Reading the interface of a minibinder for RsfS

The target is the ribosomal silencing factor RsfS from a Deltaproteobacteria bacterium: MDSRERAFLIGQLAEEKKASKVTVLDLAGLTDIADFFVIADGASERQVRTIAETVELEMKNRGVRPVSVEGMDEGRWVIIDYGDVIAHVFLEPLRELYDLESLWIEAKRYNPEGENKI

The starting design is an 82-residue minibinder: MSEESEEEYEKLSEEPKENIPAYFRELGRKFEKENAGEKDRKAKRQKFLKLMESEQNRIEAILESGNVDELKKLLEELEEEQ

Structure prediction before any mutation:
Amino acid sequence: MDSRERAFLIGQLAEEKKASKVTVLDLAGLTDIADFFVIADGASERQVRTIAETVELEMKNRGVRPVSVEGMDEGRWVIIDYGDVIAHVFLEPLRELYDLESLWIEAKRYNPEGENKI
Amino acid sequence: MSEESEEEYEKLSEEPKENIPAYFRELGRKFEKENAGEKDRKAKRQKFLKLMESEQNRIEAILESGNVDELKKLLEELEEEQ
């Protein structure tokens, strides 16, 4: 499974758990930190944890383990580092407060089904 | 009480909080500039994520304290370093 396939799979899993505004950012040509970010939000700390835990479990069932997971206990900004793909699950107000997506304003953005959102 | 502190925080000027996205954008730009030569992708990625985490914690502490002046100083410090 390549990094693009992982990114869209992660996005689909988050969407299935009712994460909001699930966005796949293609970082190619803009940074080498990662190939993709997957960004989503939940309405509560519990929902954020549920989304993130489901992603982690389903990816593990497919043989994909994260390098690290940060923020899971708090459920405010969970970061799941899969190497080439980094998943970010925010509590909804914090997604807007930090506006992480604007670090790469020129990045191509997709919904989990692969449609270009810009 | 903590609830009273939260209401006081919500009544603080919105202008400094509107600059938090700008702060993160500047932080990201500075990171890319300072780390452009790093060839170890894993090291660079982990450094970036650690930076984001530490700055999130710093900002949350400032916001919980309700110290608008400290937030303005944070934003000014980043601009000065540019």

The binder's second and third helices lie across a target surface that mixes hydrophobic residues (Ile33, Trp77, Ile79, Tyr98, Leu103, Trp104) with acidic ones (Asp32, Glu70, Asp81, Asp99). All structures and outcomes here are computed, and none is confirmed by experiment. Every swap is made in the binder, on the running best, and carries forward only if its variant takes over that role.

Do aspartate in place of Glu32 (second helix) and methionine in place of Arg45 (third helix) leave binding intact? No, predicted binding suffers badly, and no reliable pose emerges. Glu32 hydrogen-bonds to target Thr31, while Arg45 forms a salt bridge with target Asp81 and a hydrogen bond to the Gly83 backbone. Methionine can supply neither of arginine's links, a plausible cause.

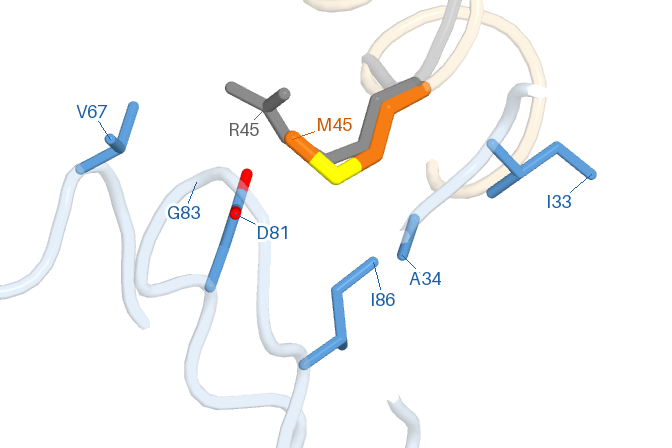
Methionine (orange) in place of Arg45 (gray), with target residues including Ile33, Asp81 and Gly83 in blue. These views use one predicted model apiece and draw its polar contacts as dashes; a bond that most other predictions lack is treated as absent in the text.

With leucine in place of Arg25 (second helix) and histidine in place of Leu49 (third), how does affinity compare with the running best? It is predicted to fall short. Leucine touches target Leu103 but gives up arginine's bonds to Asp99 and Ser102. Histidine keeps Leu49's target neighbours, Ile79, Asp81 and Ile86, though its polar ring may suit the isoleucines less well.

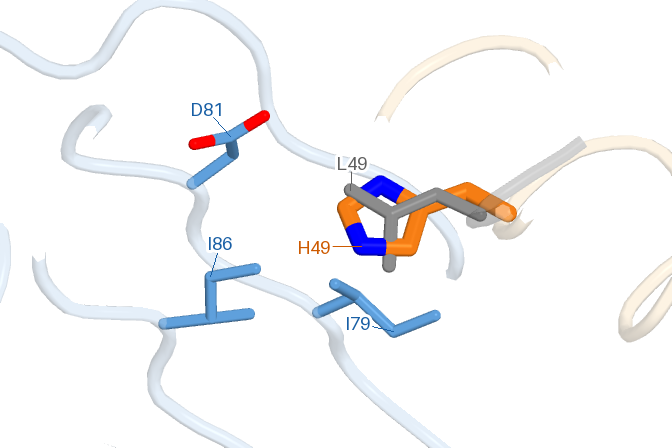
Histidine in place of Leu49, beside target Ile79, Asp81 and Ile86.

Is a variant with alanine in place of Phe48, glutamine in place of Leu49 and asparagine in place of Glu53, all in the third helix, an upgrade or a downgrade? A steep predicted downgrade, with no dependable placement on the target. Phe48 normally rests against target Ile33, Leu103 and Trp104. Shrinking it while making its neighbour polar probably strips away too much hydrophobic contact.

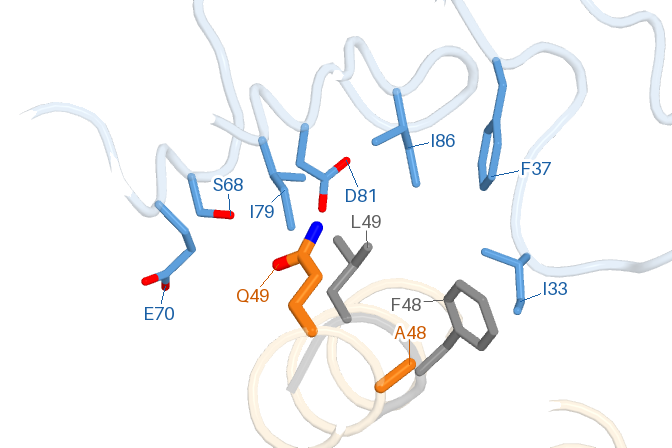
Alanine in place of Phe48 and glutamine in place of Leu49, near target Ile33, Phe37, Ile79 and Ile86.

Does binding survive arginine in place of Glu32 and aspartate in place of Arg45? No, it is predicted to weaken sharply, and the pose is again uncertain. Aspartate would set a negative charge against target Asp81, arginine's former partner, which may outweigh any benefit of a positive charge near target Asp32.

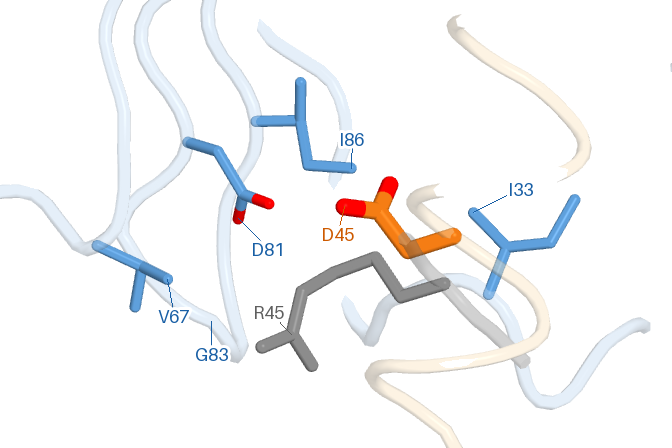
Aspartate in place of Arg45, near target Asp81, Gly83 and Ile86.

How does the third helix fare with tryptophan in place of Phe48, arginine in place of Glu53 and tyrosine in place of Ile59? Predicted affinity closely matches the running best, which stays. Tryptophan additionally reaches target Phe37 and Leu100. Arginine removes a like-charge pairing with target Glu70 and bonds to the Trp77 backbone, while tyrosine trades target Tyr98 for Leu97. Binder Phe24 loses target Trp77, so gains and losses may cancel.

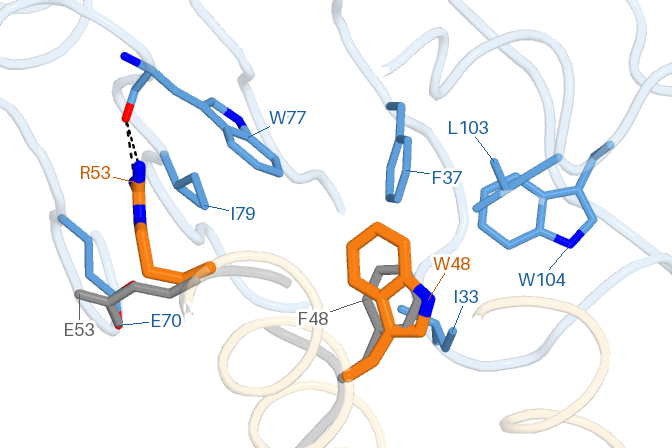
Tryptophan in place of Phe48 and arginine in place of Glu53, with target Phe37, Glu70, Trp77 and Trp104.

Are phenylalanine in place of Glu32 and lysine in place of Glu53 a step up or down? A predicted step up, making a new running best. Phenylalanine gives up the hydrogen bond to target Thr31 but nestles against Ile33 and Trp104, and lysine bonds to the target's Trp77 backbone. Each swap also removes an acid from beside a target acid, Asp32 or Glu70, so either could be helping.

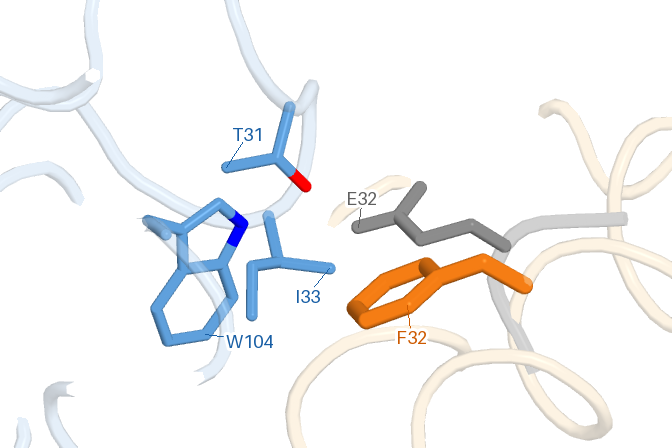
Phenylalanine in place of Glu32, near target Thr31, Ile33 and Trp104.

Do serine in place of Pro21 (second helix), lysine in place of Arg41 (third) and glycine in place of Asp69 (fourth) preserve binding? Yes, predicted binding improves, and all three carry forward. Proline touches target Asp99, whereas serine hydrogen-bonds to the Leu97 backbone, and binder Arg25 regains its bridge to Asp99. Lysine still touches target Asp32 but drops arginine's bond to its backbone and bridge to Asp35. Position 69 has no lasting target contact. The credit cannot be divided.

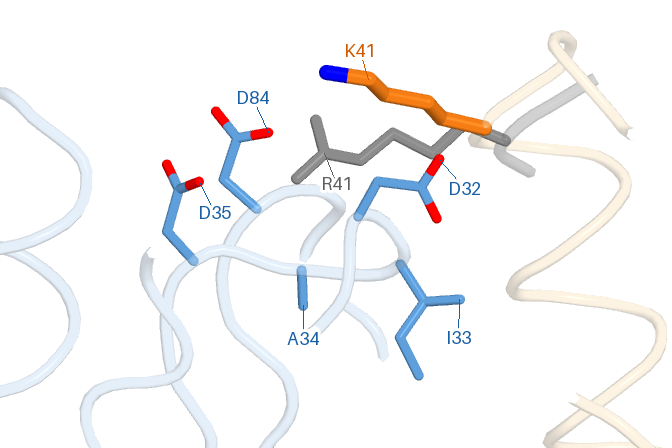
Lysine in place of Arg41, near target Asp32, Ile33 and Asp35.

Where do isoleucine in place of Phe24 (second helix) and arginine in place of Leu49 leave affinity? Far below the running best, by prediction. Isoleucine still meets target Tyr98, and arginine even forms salt bridges with target Glu70 and Asp81. But arginine loses target Ile86, and the binder's Arg25, Phe48 and Lys53 each shed a contact. New salt bridges apparently cannot make up for disturbed packing.

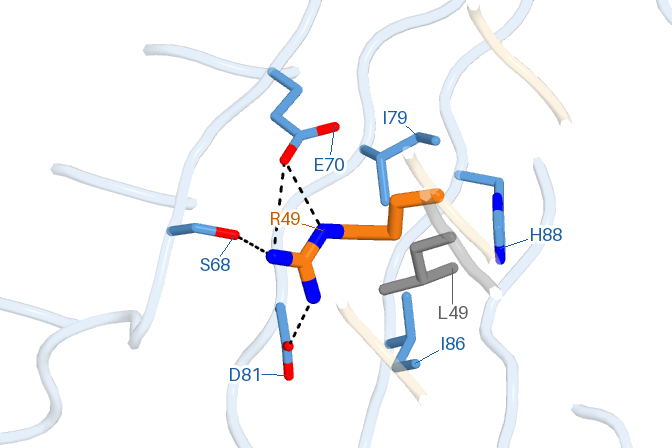
Arginine in place of Leu49, among target Glu70, Ile79, Asp81 and Ile86.

Is it an upgrade or a downgrade to put lysine in place of Tyr9, valine in place of Ile20 and tyrosine in place of Met52, one in each of the first three helices? A large predicted downgrade. Lysine loses tyrosine's contact with target Pro93. Valine keeps target Leu97 and Tyr98 with less bulk, while the new tyrosine adds target Leu100 and Leu103 to methionine's Trp77. These contacts single out no cause.

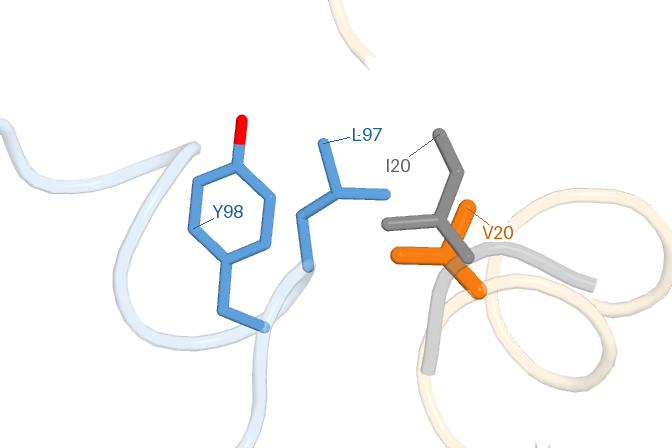
Valine in place of Ile20, beside target Leu97 and Tyr98.

Does binding hold with leucine in place of Phe24 and glycine in place of Lys53? No, the predicted loss is severe. Leucine stays against target Tyr98, but glycine forfeits all of lysine's contacts with target Glu70, Trp77 and Ile79. Glycine may also loosen the helix, and the missing aromatic ring at 24 could contribute.

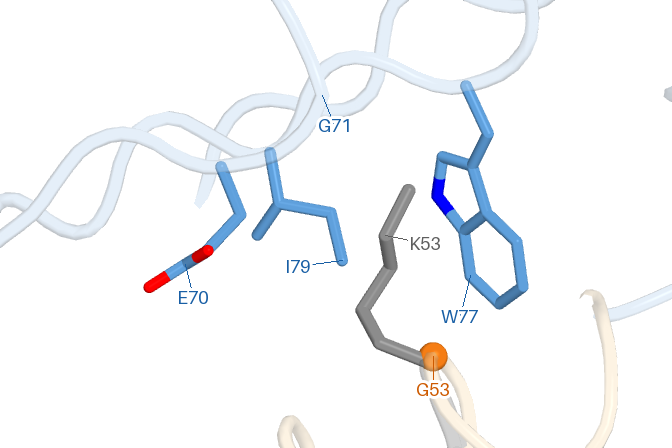
Glycine in place of Lys53, near target Glu70, Trp77 and Ile79.

How do lysine in place of Glu8 (first helix) and isoleucine in place of Lys44 (third) measure up? Computed affinity is about level, so the running best stands. Neither residue at 8 holds a target contact. Isoleucine loses the salt bridge to target Asp32 and only grazes Ile33, suggesting that this bridge is dispensable.

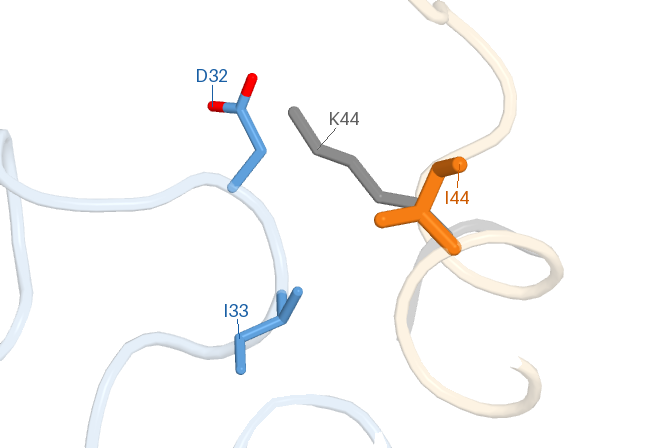
Isoleucine in place of Lys44, near target Asp32 and Ile33.

Do alanine in place of Glu8 and glutamine in place of Arg25 move binding up or down? Down, in the prediction. Position 8 again stays clear of the target. Neutral glutamine touches target Ser102 but cannot keep the salt bridge to Asp99, and binder Ser21 loses its hydrogen bond to the target. The missing charge is the likelier cause, consistent with the earlier leucine at 25.

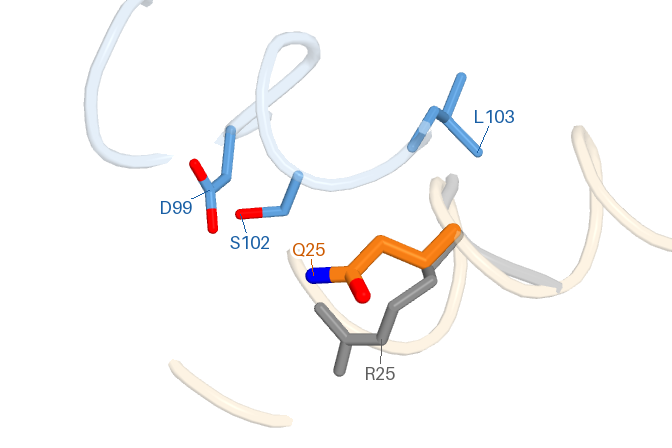
Glutamine in place of Arg25, near target Asp99, Ser102 and Leu103.

Can binding tolerate valine in place of Arg45 and tyrosine in place of Phe48? No, it is predicted to drop heavily. Valine retains only target Ile33, losing Asp81, Gly83 and Ile86. Tyrosine merely brushes target Leu100 and Leu103, perhaps because its hydroxyl sits poorly in the hydrophobic patch that phenylalanine covers.

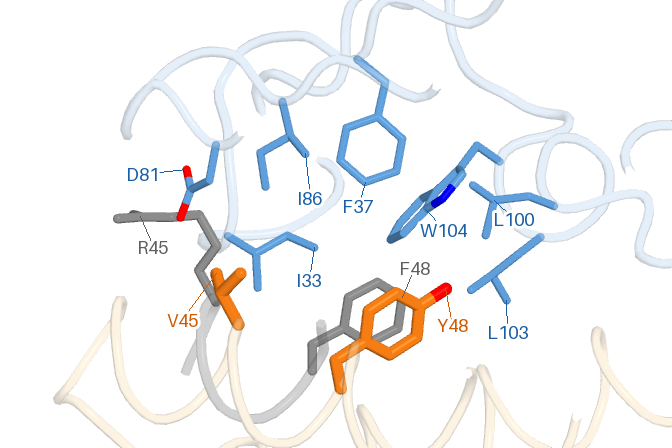
Valine in place of Arg45 and tyrosine in place of Phe48, with target Ile33, Asp81, Leu103 and Trp104.

How does affinity compare with methionine in place of Gly28 (second helix), plus valine in place of Gln56 and leucine in place of Glu60 (third)? It is predicted to trail far behind. Methionine presses on target Leu103 and Trp104, where glycine scarcely reaches Leu103, and binder Phe48 loses Leu103, possibly through crowding. Valine keeps target Trp77 and Tyr98. Leucine exchanges a salt bridge with target Arg76 for contact with Leu94 and Tyr98.

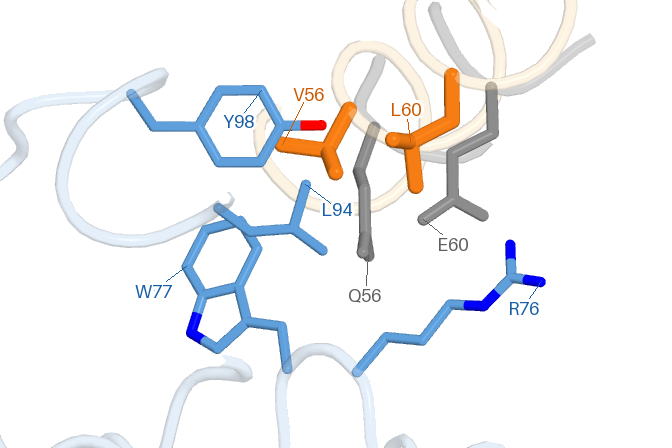
Valine in place of Gln56 and leucine in place of Glu60, with target Arg76, Trp77, Leu94 and Tyr98.

Do leucine in place of Phe24, methionine in place of Leu49 and alanine in place of Glu60 make an upgrade or a downgrade? A major predicted downgrade. Leucine again meets target Tyr98. Methionine keeps target Ile79 but shifts from Asp81 and Ile86 to Phe37 and His88. Alanine abandons the bridge to target Arg76, and binder Arg25 loses its own to Asp99, so several losses may add up.

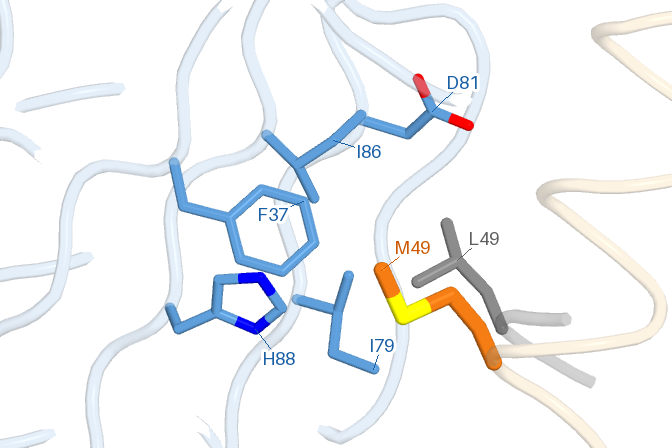
Methionine in place of Leu49, among target Phe37, Ile79, Ile86 and His88.

Do glycine in place of Met1 (the chain's tip) and isoleucine in place of Ser5 (first helix) leave binding intact? Yes, predicted binding strengthens, and this becomes the running best. Position 1 has no stable target contact either way. Isoleucine lies against target Arg76, which serine hardly reaches, and binder Tyr9 gains a hydrogen bond to target Tyr98. A better-seated first helix may explain the gain, although binder Glu6 now approaches target Glu45.

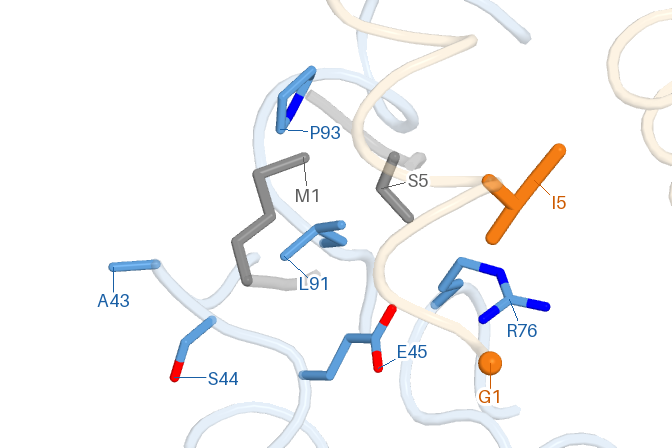
Isoleucine in place of Ser5 and glycine in place of Met1, near target Glu45, Arg76 and Pro93.

That variant is the overall best, with a confidently modelled interface and predicted binding far above the start: GSEEIEEEYEKLSEEPKENISAYFRELGRKFFKENAGEKDKKAKRQKFLKLMKSEQNRIEAILESGNVGELKKLLEELEEEQ

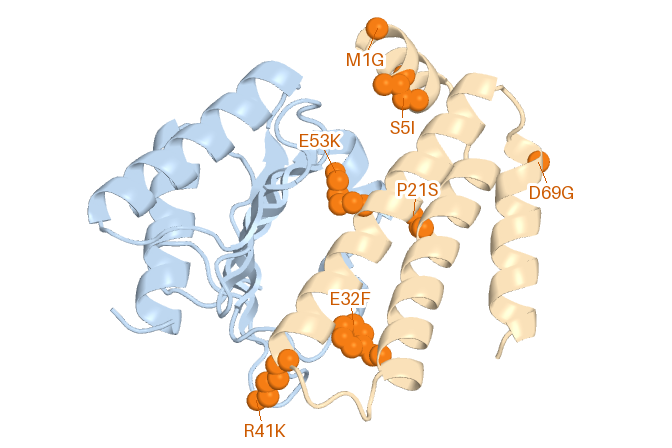
The final complex, target in pale blue and binder in pale orange, with side chains that differ from the start as orange spheres.

What does this target want? Since swaps always come in groups, each preference is an inference. The predictions favor hydrophobic binder residues on the target's hydrophobic patches: Phe32 and Phe48 on Ile33 and Trp104, Leu49 on Ile79 and Ile86, and Ile20 and Phe24 on Tyr98. Around these, they favor complementary charges, with binder Arg45 at target Asp81, Arg25 at Asp99, Lys53 near Glu70 and Glu60 at Arg76. At the edge, binder Ile5 and Ser21 appear useful, while positions 8 and 44 seem permissive.

The predictions argue against acids at binder positions 32 and 53, removing the positive charge at 25 or 45, trading the ring at 24 for an aliphatic chain, replacing Leu49, and putting alanine or tyrosine at 48. Extra contacts are a poor guide when they come at the expense of these.